User: The target is an HTH merR-type domain-containing protein from the PVC group.

Target sequence: MKREKLYKIGEVMEYTGLSRQTIHNYTVASLISEARRTPSGHRLYDESVFDRLEKVKILQSKNYTLIQIRRILEQESQEKKS

Starting binder: MTKREFRAEVLELAIEEYKRRYGKKVDPPDFFSVLMEVYEANLSASSNAEEIALTIQELQDLQKEMEREFKRRY

A model of the two together, with the target as the first chain:
Amino acid sequence: MKREKLYKIGEVMEYTGLSRQTIHNYTVASLISEARRTPSGHRLYDESVFDRLEKVKILQSKNYTLIQIRRILEQESQEKKS
Amino acid sequence: MTKREFRAEVLELAIEEYKRRYGKKVDPPDFFSVLMEVYEANLSASSNAEEIALTIQELQDLQKEMEREFKRRY
Repeated sequence: MKREKLYKIGEVMEYTGLSRQTIHNYTVASLISEARRTPSGHRLYDESVFDRLEKVKILQSKNYTLIQIRRILEQESQEKKS
Repeated sequence: MTKREFRAEVLELAIEEYKRRYGKKVDPPDFFSVLMEVYEANLSASSNAEEIALTIQELQDLQKEMEREFKRRY
């Protein structure tokens, strides 16, 4: 089993071009999820956050409401796992 | 209720709730978290949620208005 890389919010910002506030707000709004926290309380994200953020970006550009985006992302997750 | 009216009501309620919780400025908390709590509670209580629901960008814009107005008032 390979060790999975976890990303600090600054690394997510660098790779996606999103602001710290945007990544925080998306986490609060349940559009993305932290994988875990450091002992000092800093959020860590796994590799899946990047694809998730790209999907959010696309859906946001189409003027979907927050509830609609959550629903679309939830449906896509279910289809891939079933 | 129209989307414009709903947005204005959520803004006012969120400012009041933030002041109720943190008005003494002991530790500056996240405005967006309070906004989201107020927004979701009032949306779920609405009979026309689909017509008044907001985008994530609209909610982030509302957060900025909330911060400005709170600082202006207090």

All structures and binding effects here come from computation rather than measurement.

Does Gln60Leu in the binder leave predicted binding unchanged?

Expert: No, predicted binding goes down. Binder Gln60, in helix 3, hydrogen-bonds to target Asn25. Leucine rests against that residue but cannot make the bond, and binder Gln63 loses its own bond to Asn25. This spot seems to prefer a polar partner. The starting design remains the incumbent, the best so far, on which each new mutant is built.

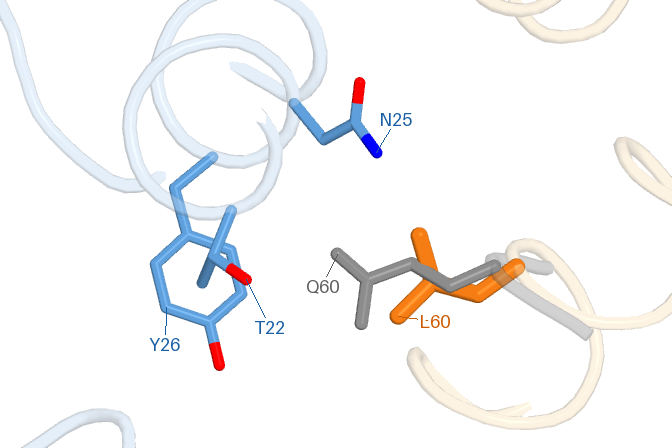
Gln60Leu, with the old side chain gray, the new one orange, and target Thr22, Asn25 and Tyr26 blue. Dashes in these pictures mark polar contacts in a single prediction; some don't hold up in repeat predictions, and the text doesn't count them.

User: True or false: Ala53His+Ile56Tyr changes predicted binding very little.

Expert: True, so the incumbent stays. In the binder's loop, His53 keeps alanine's contact with target Thr65 and adds Ile67. In helix 3, Tyr56 meets target Tyr26, Leu31 and Gln60, as isoleucine does. Losses elsewhere may offset any gain: binder Leu43 leaves target Ile67, and binder Gln60 stops bonding to target Asn25.

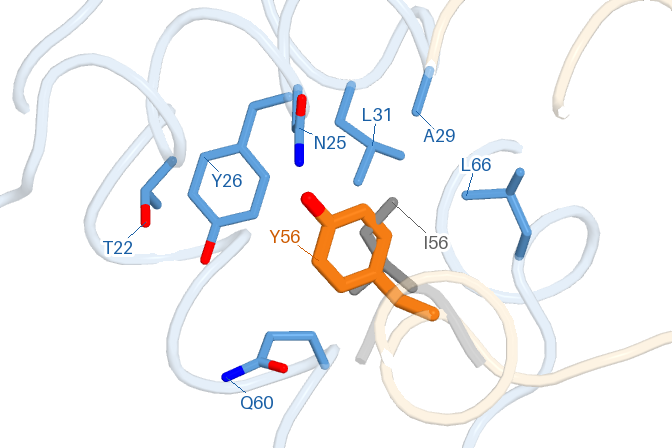
Ile56Tyr among target residues including Tyr26, Leu31 and Gln60.

User: Does the Leu43Asp mutant enhance modelled binding?

Expert: No, modelled binding is essentially unaltered, and the replacement is not kept. Leu43, in binder helix 2, lies against target Ile67, whereas the charged aspartate only grazes it. That hydrophobic contact apparently contributes little.

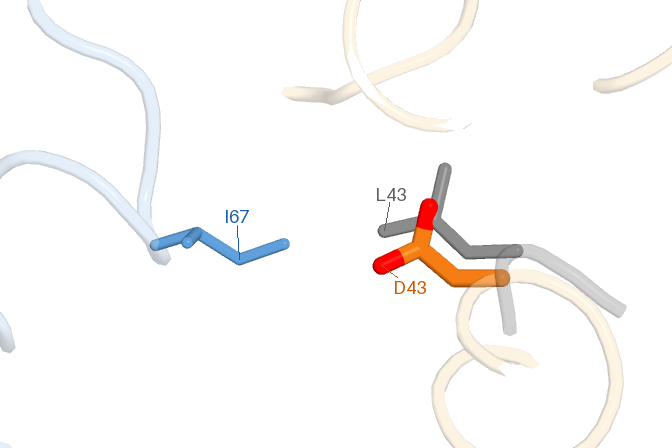
Leu43Asp beside target Ile67.

User: Does the Ala53Glu+Gln63Lys mutant lose predicted affinity?

Expert: Yes, predicted affinity falls sharply. In the incumbent, Ala53 touches target Thr65, and Gln63, in helix 3, hydrogen-bonds to target Asn25. The mutant cannot be placed reliably on the target, so its contacts offer no explanation, and neither new charge can be singled out.

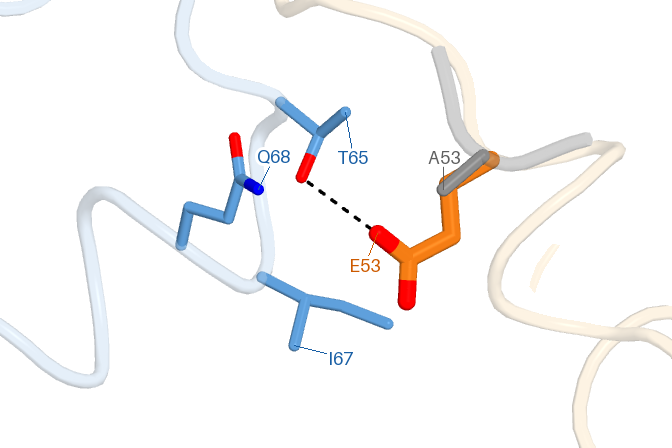
Ala53Glu with target Thr65, Ile67 and Gln68.

User: With Ala53Val, is the binder expected to become less sticky?

Expert: Yes, it is expected to be far less sticky. Alanine sits against target Thr65, but valine yields no dependable bound arrangement. Size alone is an unlikely cause, since histidine is tolerated here alongside Ile56Tyr. Perhaps valine's branching next to the backbone suits this loop poorly.

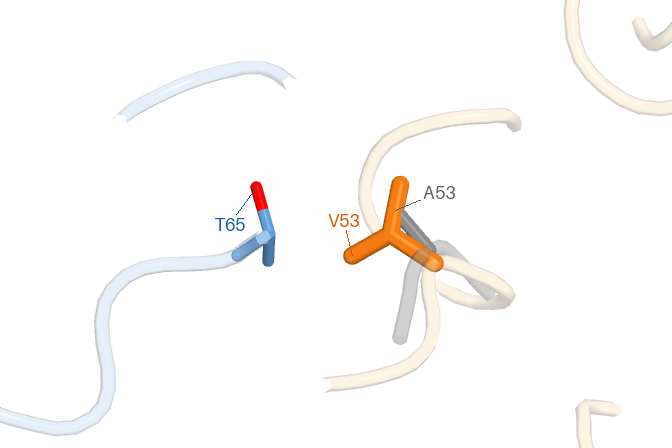
Ala53Val beside target Thr65.

User: Tell me if Ser33Gln+Glu40Ala compromises computed binding.

Expert: Yes, computed binding is severely compromised, and the binder's placement becomes uncertain. Both positions lie in helix 2, where Ser33 brushes target Val28 and Glu40 forms a salt bridge with target Arg70. Alanine cannot supply that charge pairing, a plausible cause, though the longer side chain at 33 may also matter.

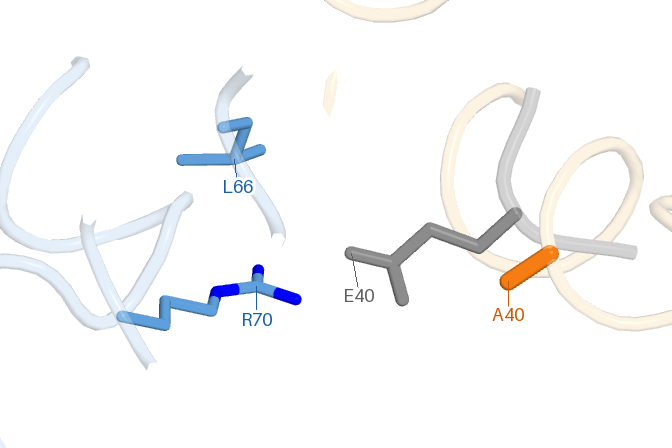
Glu40Ala with target Leu66 and Arg70, the mutant laid onto the incumbent's pose.

User: Does Gln63Asp leave predicted binding unchanged?

Expert: Yes, the prediction is about the same, and the incumbent stands. The shorter aspartate only skims target Gln21 and Asn25, and the hydrogen bonds to Asn25 from binder positions 63 and 60 both disappear. Losing those bonds therefore cannot fully explain the Gln60Leu result.

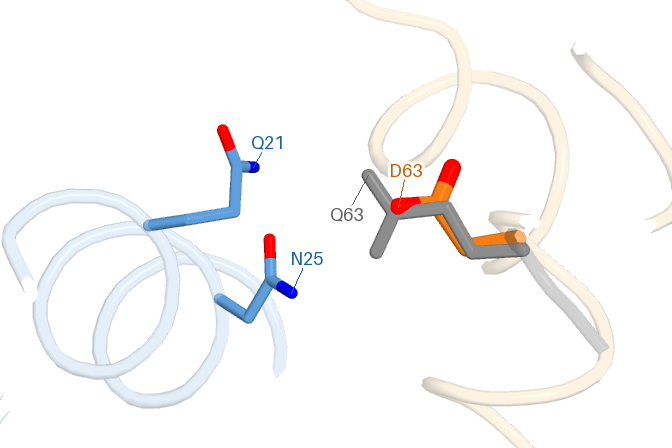
Gln63Asp near target Gln21 and Asn25.

User: True or false: compared with the incumbent, Thr55Asp changes modelled binding very little.

Expert: False; modelled binding deteriorates greatly. Binder loop residue Thr55 lightly touches target Asn63, Tyr64, Thr65 and Leu66, while the mutant has no trustworthy docked position. A charge here might disturb the neighbouring backbone hydrogen bond between binder Leu54 and target Leu66.

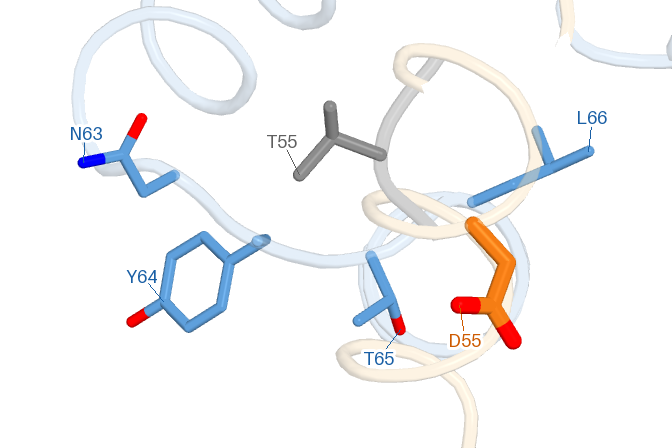
Thr55Asp with target Asn63, Tyr64, Thr65 and Leu66, the mutant superimposed on the incumbent's pose.

User: Does the Ile56Phe+Gln63Ser mutant enhance predicted binding?

Expert: Yes, it enhances predicted binding and becomes the incumbent. Phe56 retains isoleucine's contacts with target Tyr26 and Leu31, and trades target Gln60 for Asn25 and Ala29. Ser63 gives up glutamine's bond to Asn25 and finds no lasting partner, while binder Ser33 gains a hydrogen bond to target His24. The aromatic ring may fill this largely hydrophobic patch better, but the two replacements' effects cannot be separated.

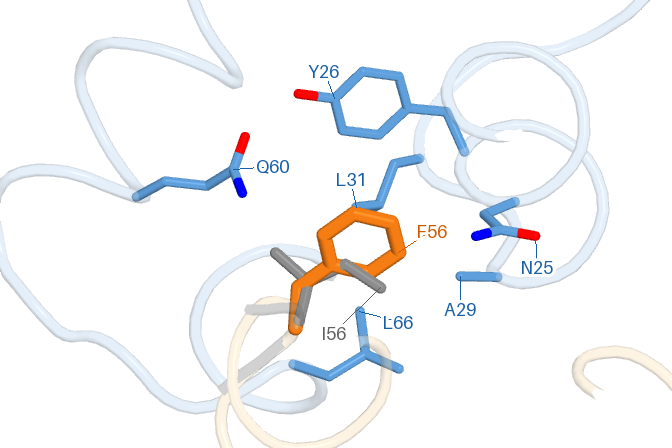
Ile56Phe among target residues including Asn25, Tyr26, Ala29 and Leu31.

User: Does the Asp30Glu+Met36Phe mutant lose computed affinity?

Expert: Yes, much computed affinity is lost. The incumbent's loop residue Asp30 hydrogen-bonds to target Gln21 and His24; glutamate, equally charged but longer, holds neither. In helix 2, Phe36 keeps methionine's contacts with target Val28 and Ala29 and adds Leu66. Binder Pro29 also gains packing and a backbone hydrogen bond with His24, and binder Phe56 reaches target Gln60. The lost aspartate bonds or crowding at 36 may outweigh these additions.

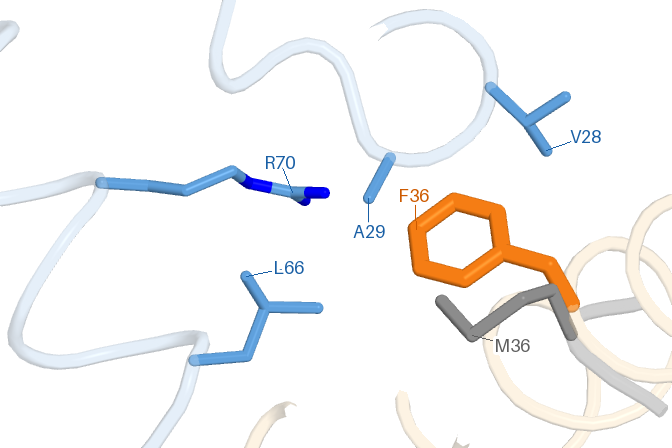
Met36Phe with target Val28, Ala29, Leu66 and Arg70.

User: With Gln57Asp, is the binder expected to become less sticky?

Expert: No, it is expected to be about equally sticky, so the incumbent is retained. Gln57, in helix 3, has no consistent target partner in the incumbent, and aspartate only just reaches target Gln60. The bond from binder Ser33 to target His24 goes, at little apparent cost.

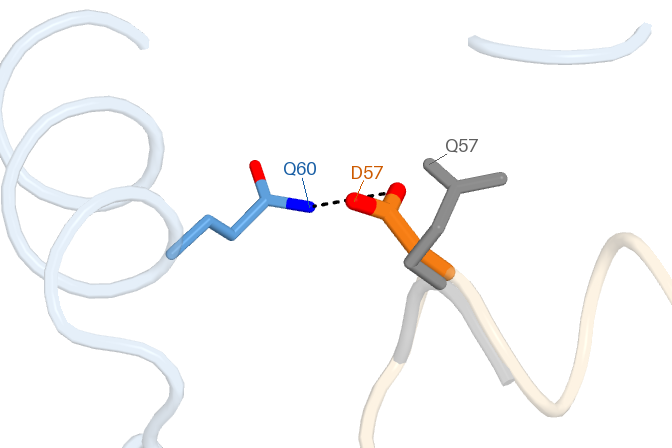
Gln57Asp near target Gln60.

User: Tell me if Gln60Arg in the binder compromises predicted binding.

Expert: Yes, predicted binding suffers heavily. Glutamine's hydrogen bond to target Asn25 gives way to glancing contacts with target Asn25 and Gln60. Taken with the leucine result, this suggests that a neutral amide fits better than either a hydrophobic or a long, positively charged side chain.

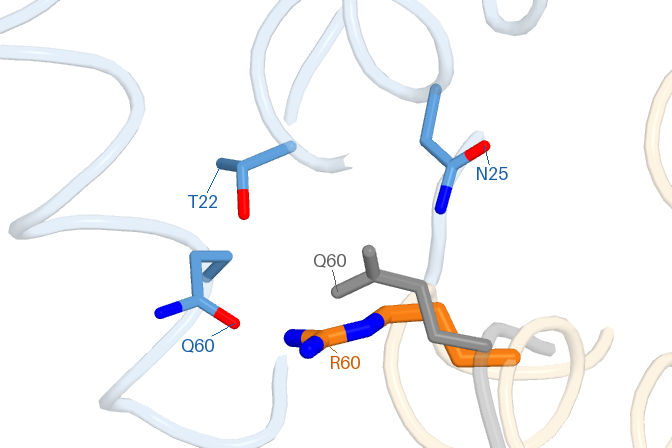
Binder Gln60Arg with target Thr22, Asn25 and Gln60.

User: Does Phe56Tyr leave modelled binding unchanged?

Expert: No, modelled binding goes down. Tyrosine still meets target Tyr26, Ala29 and Leu31, but exchanges Asn25 for target Gln60. Binder Asp30, Ser33 and Gln60 lose their hydrogen bonds to target Gln21, His24 and Asn25, respectively. The added hydroxyl may shift how the ring sits, loosening contacts farther away.

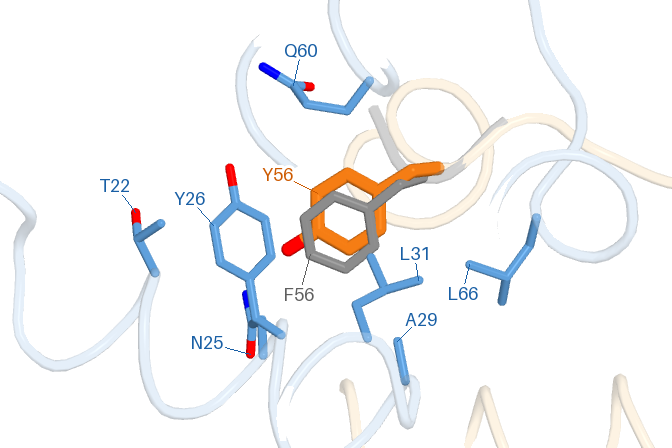
Phe56Tyr among target residues including Asn25, Tyr26, Ala29, Leu31 and Gln60.

User: True or false: Asp30His+Thr55Ile changes computed binding very little.

Expert: False; computed binding deteriorates, and the binder docks differently. In the incumbent, Asp30 bonds to target Gln21 and His24, and Thr55 nestles against target Asn63, Tyr64 and Thr65. Neither new residue maintains a contact. These small polar loop residues may help position the binder, though either replacement could be responsible.

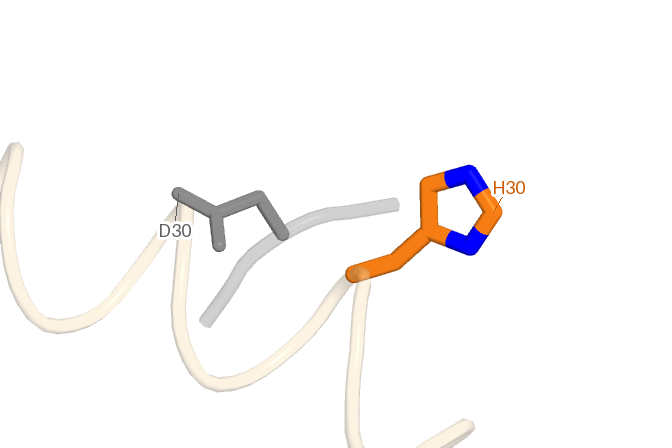
Asp30His, with the old binder laid onto the new pose and no target residue close enough to draw.

User: Does the Glu50Asp mutant enhance predicted binding?

Expert: No, predicted binding hardly moves, and the replacement is dropped. Binder loop residue Glu50 makes marginal contact with target Arg71, whereas aspartate forms a salt bridge with it. Binder Ser33 meanwhile loses its bond to target His24. The changes may cancel, or both may be worth little.

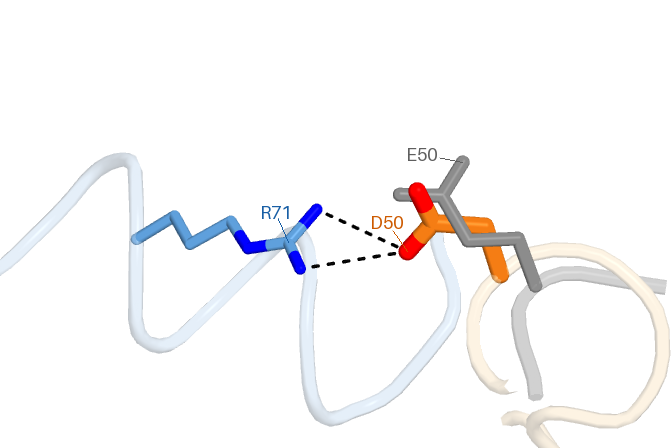
Glu50Asp beside target Arg71.

User: Does the Ser33Asp mutant lose predicted affinity?

Expert: No, it gains predicted affinity and becomes the incumbent. Aspartate keeps serine's hydrogen bond to target His24 and adds packing against target Val28. Binder Asp30 releases His24 but still bonds to target Gln21. A carboxylate at 33 may be a better partner for the histidine than a hydroxyl.

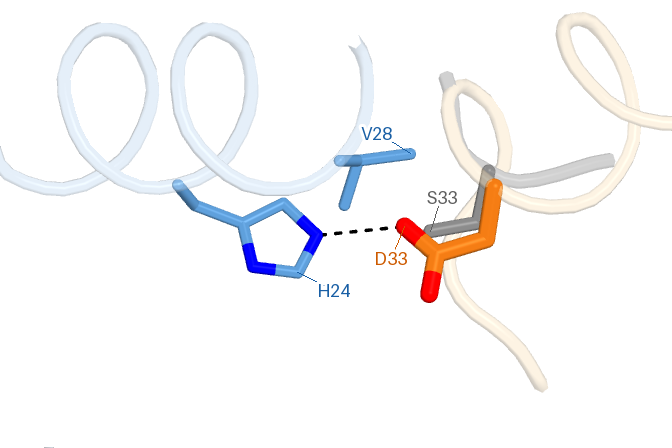
Ser33Asp with target His24 and Val28.

User: Which design is best overall?

Expert: The one carrying Ser33Asp+Ile56Phe+Gln63Ser. It is predicted to bind far better than the starting design, with a confidently modelled interface.

Final binder: MTKREFRAEVLELAIEEYKRRYGKKVDPPDFFDVLMEVYEANLSASSNAEEIALTFQELQDLSKEMEREFKRRY

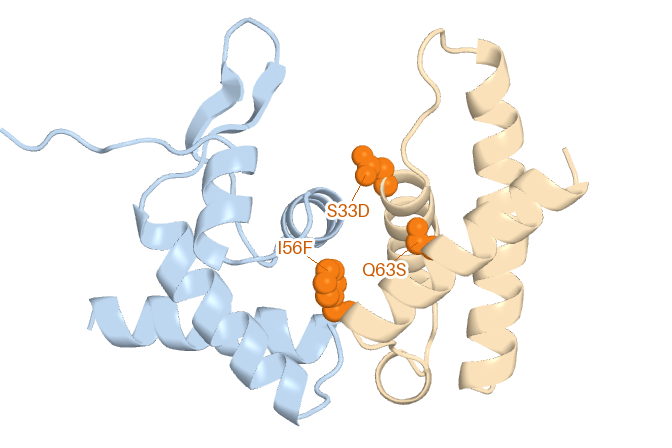
The final complex, with the target pale blue, the binder pale orange and the side chains that differ from the start as orange spheres.

User: What does this target want from a binder?

Expert: The predictions favor a hydrophobic centre. Binder Phe56 covers target Asn25, Tyr26, Ala29 and Leu31, binder Phe32 and Met36 share target Val28, and binder Leu59 meets target Leu66, although positions 32 and 59 are untested.

Around that centre, they favor polar side chains of suitable length: aspartates at binder positions 30 and 33 for target Gln21 and His24, glutamine at 60 for target Asn25, and probably glutamate at 40 for target Arg70. In the binder's loop, the compact Ala53 and Thr55 lie against target Thr65 and flank Leu54's backbone bond to target Leu66. Binder positions 43, 50, 57 and 63 look more forgiving, each tolerating aspartate.

The predictions disfavor valine at binder position 53, aspartate at 55, tyrosine in place of Phe56, and leucine or arginine at 60. They also disfavor Ala53Glu+Gln63Lys, Ser33Gln+Glu40Ala, Asp30Glu+Met36Phe and Asp30His+Thr55Ile, though that evidence applies only to each pair as a whole.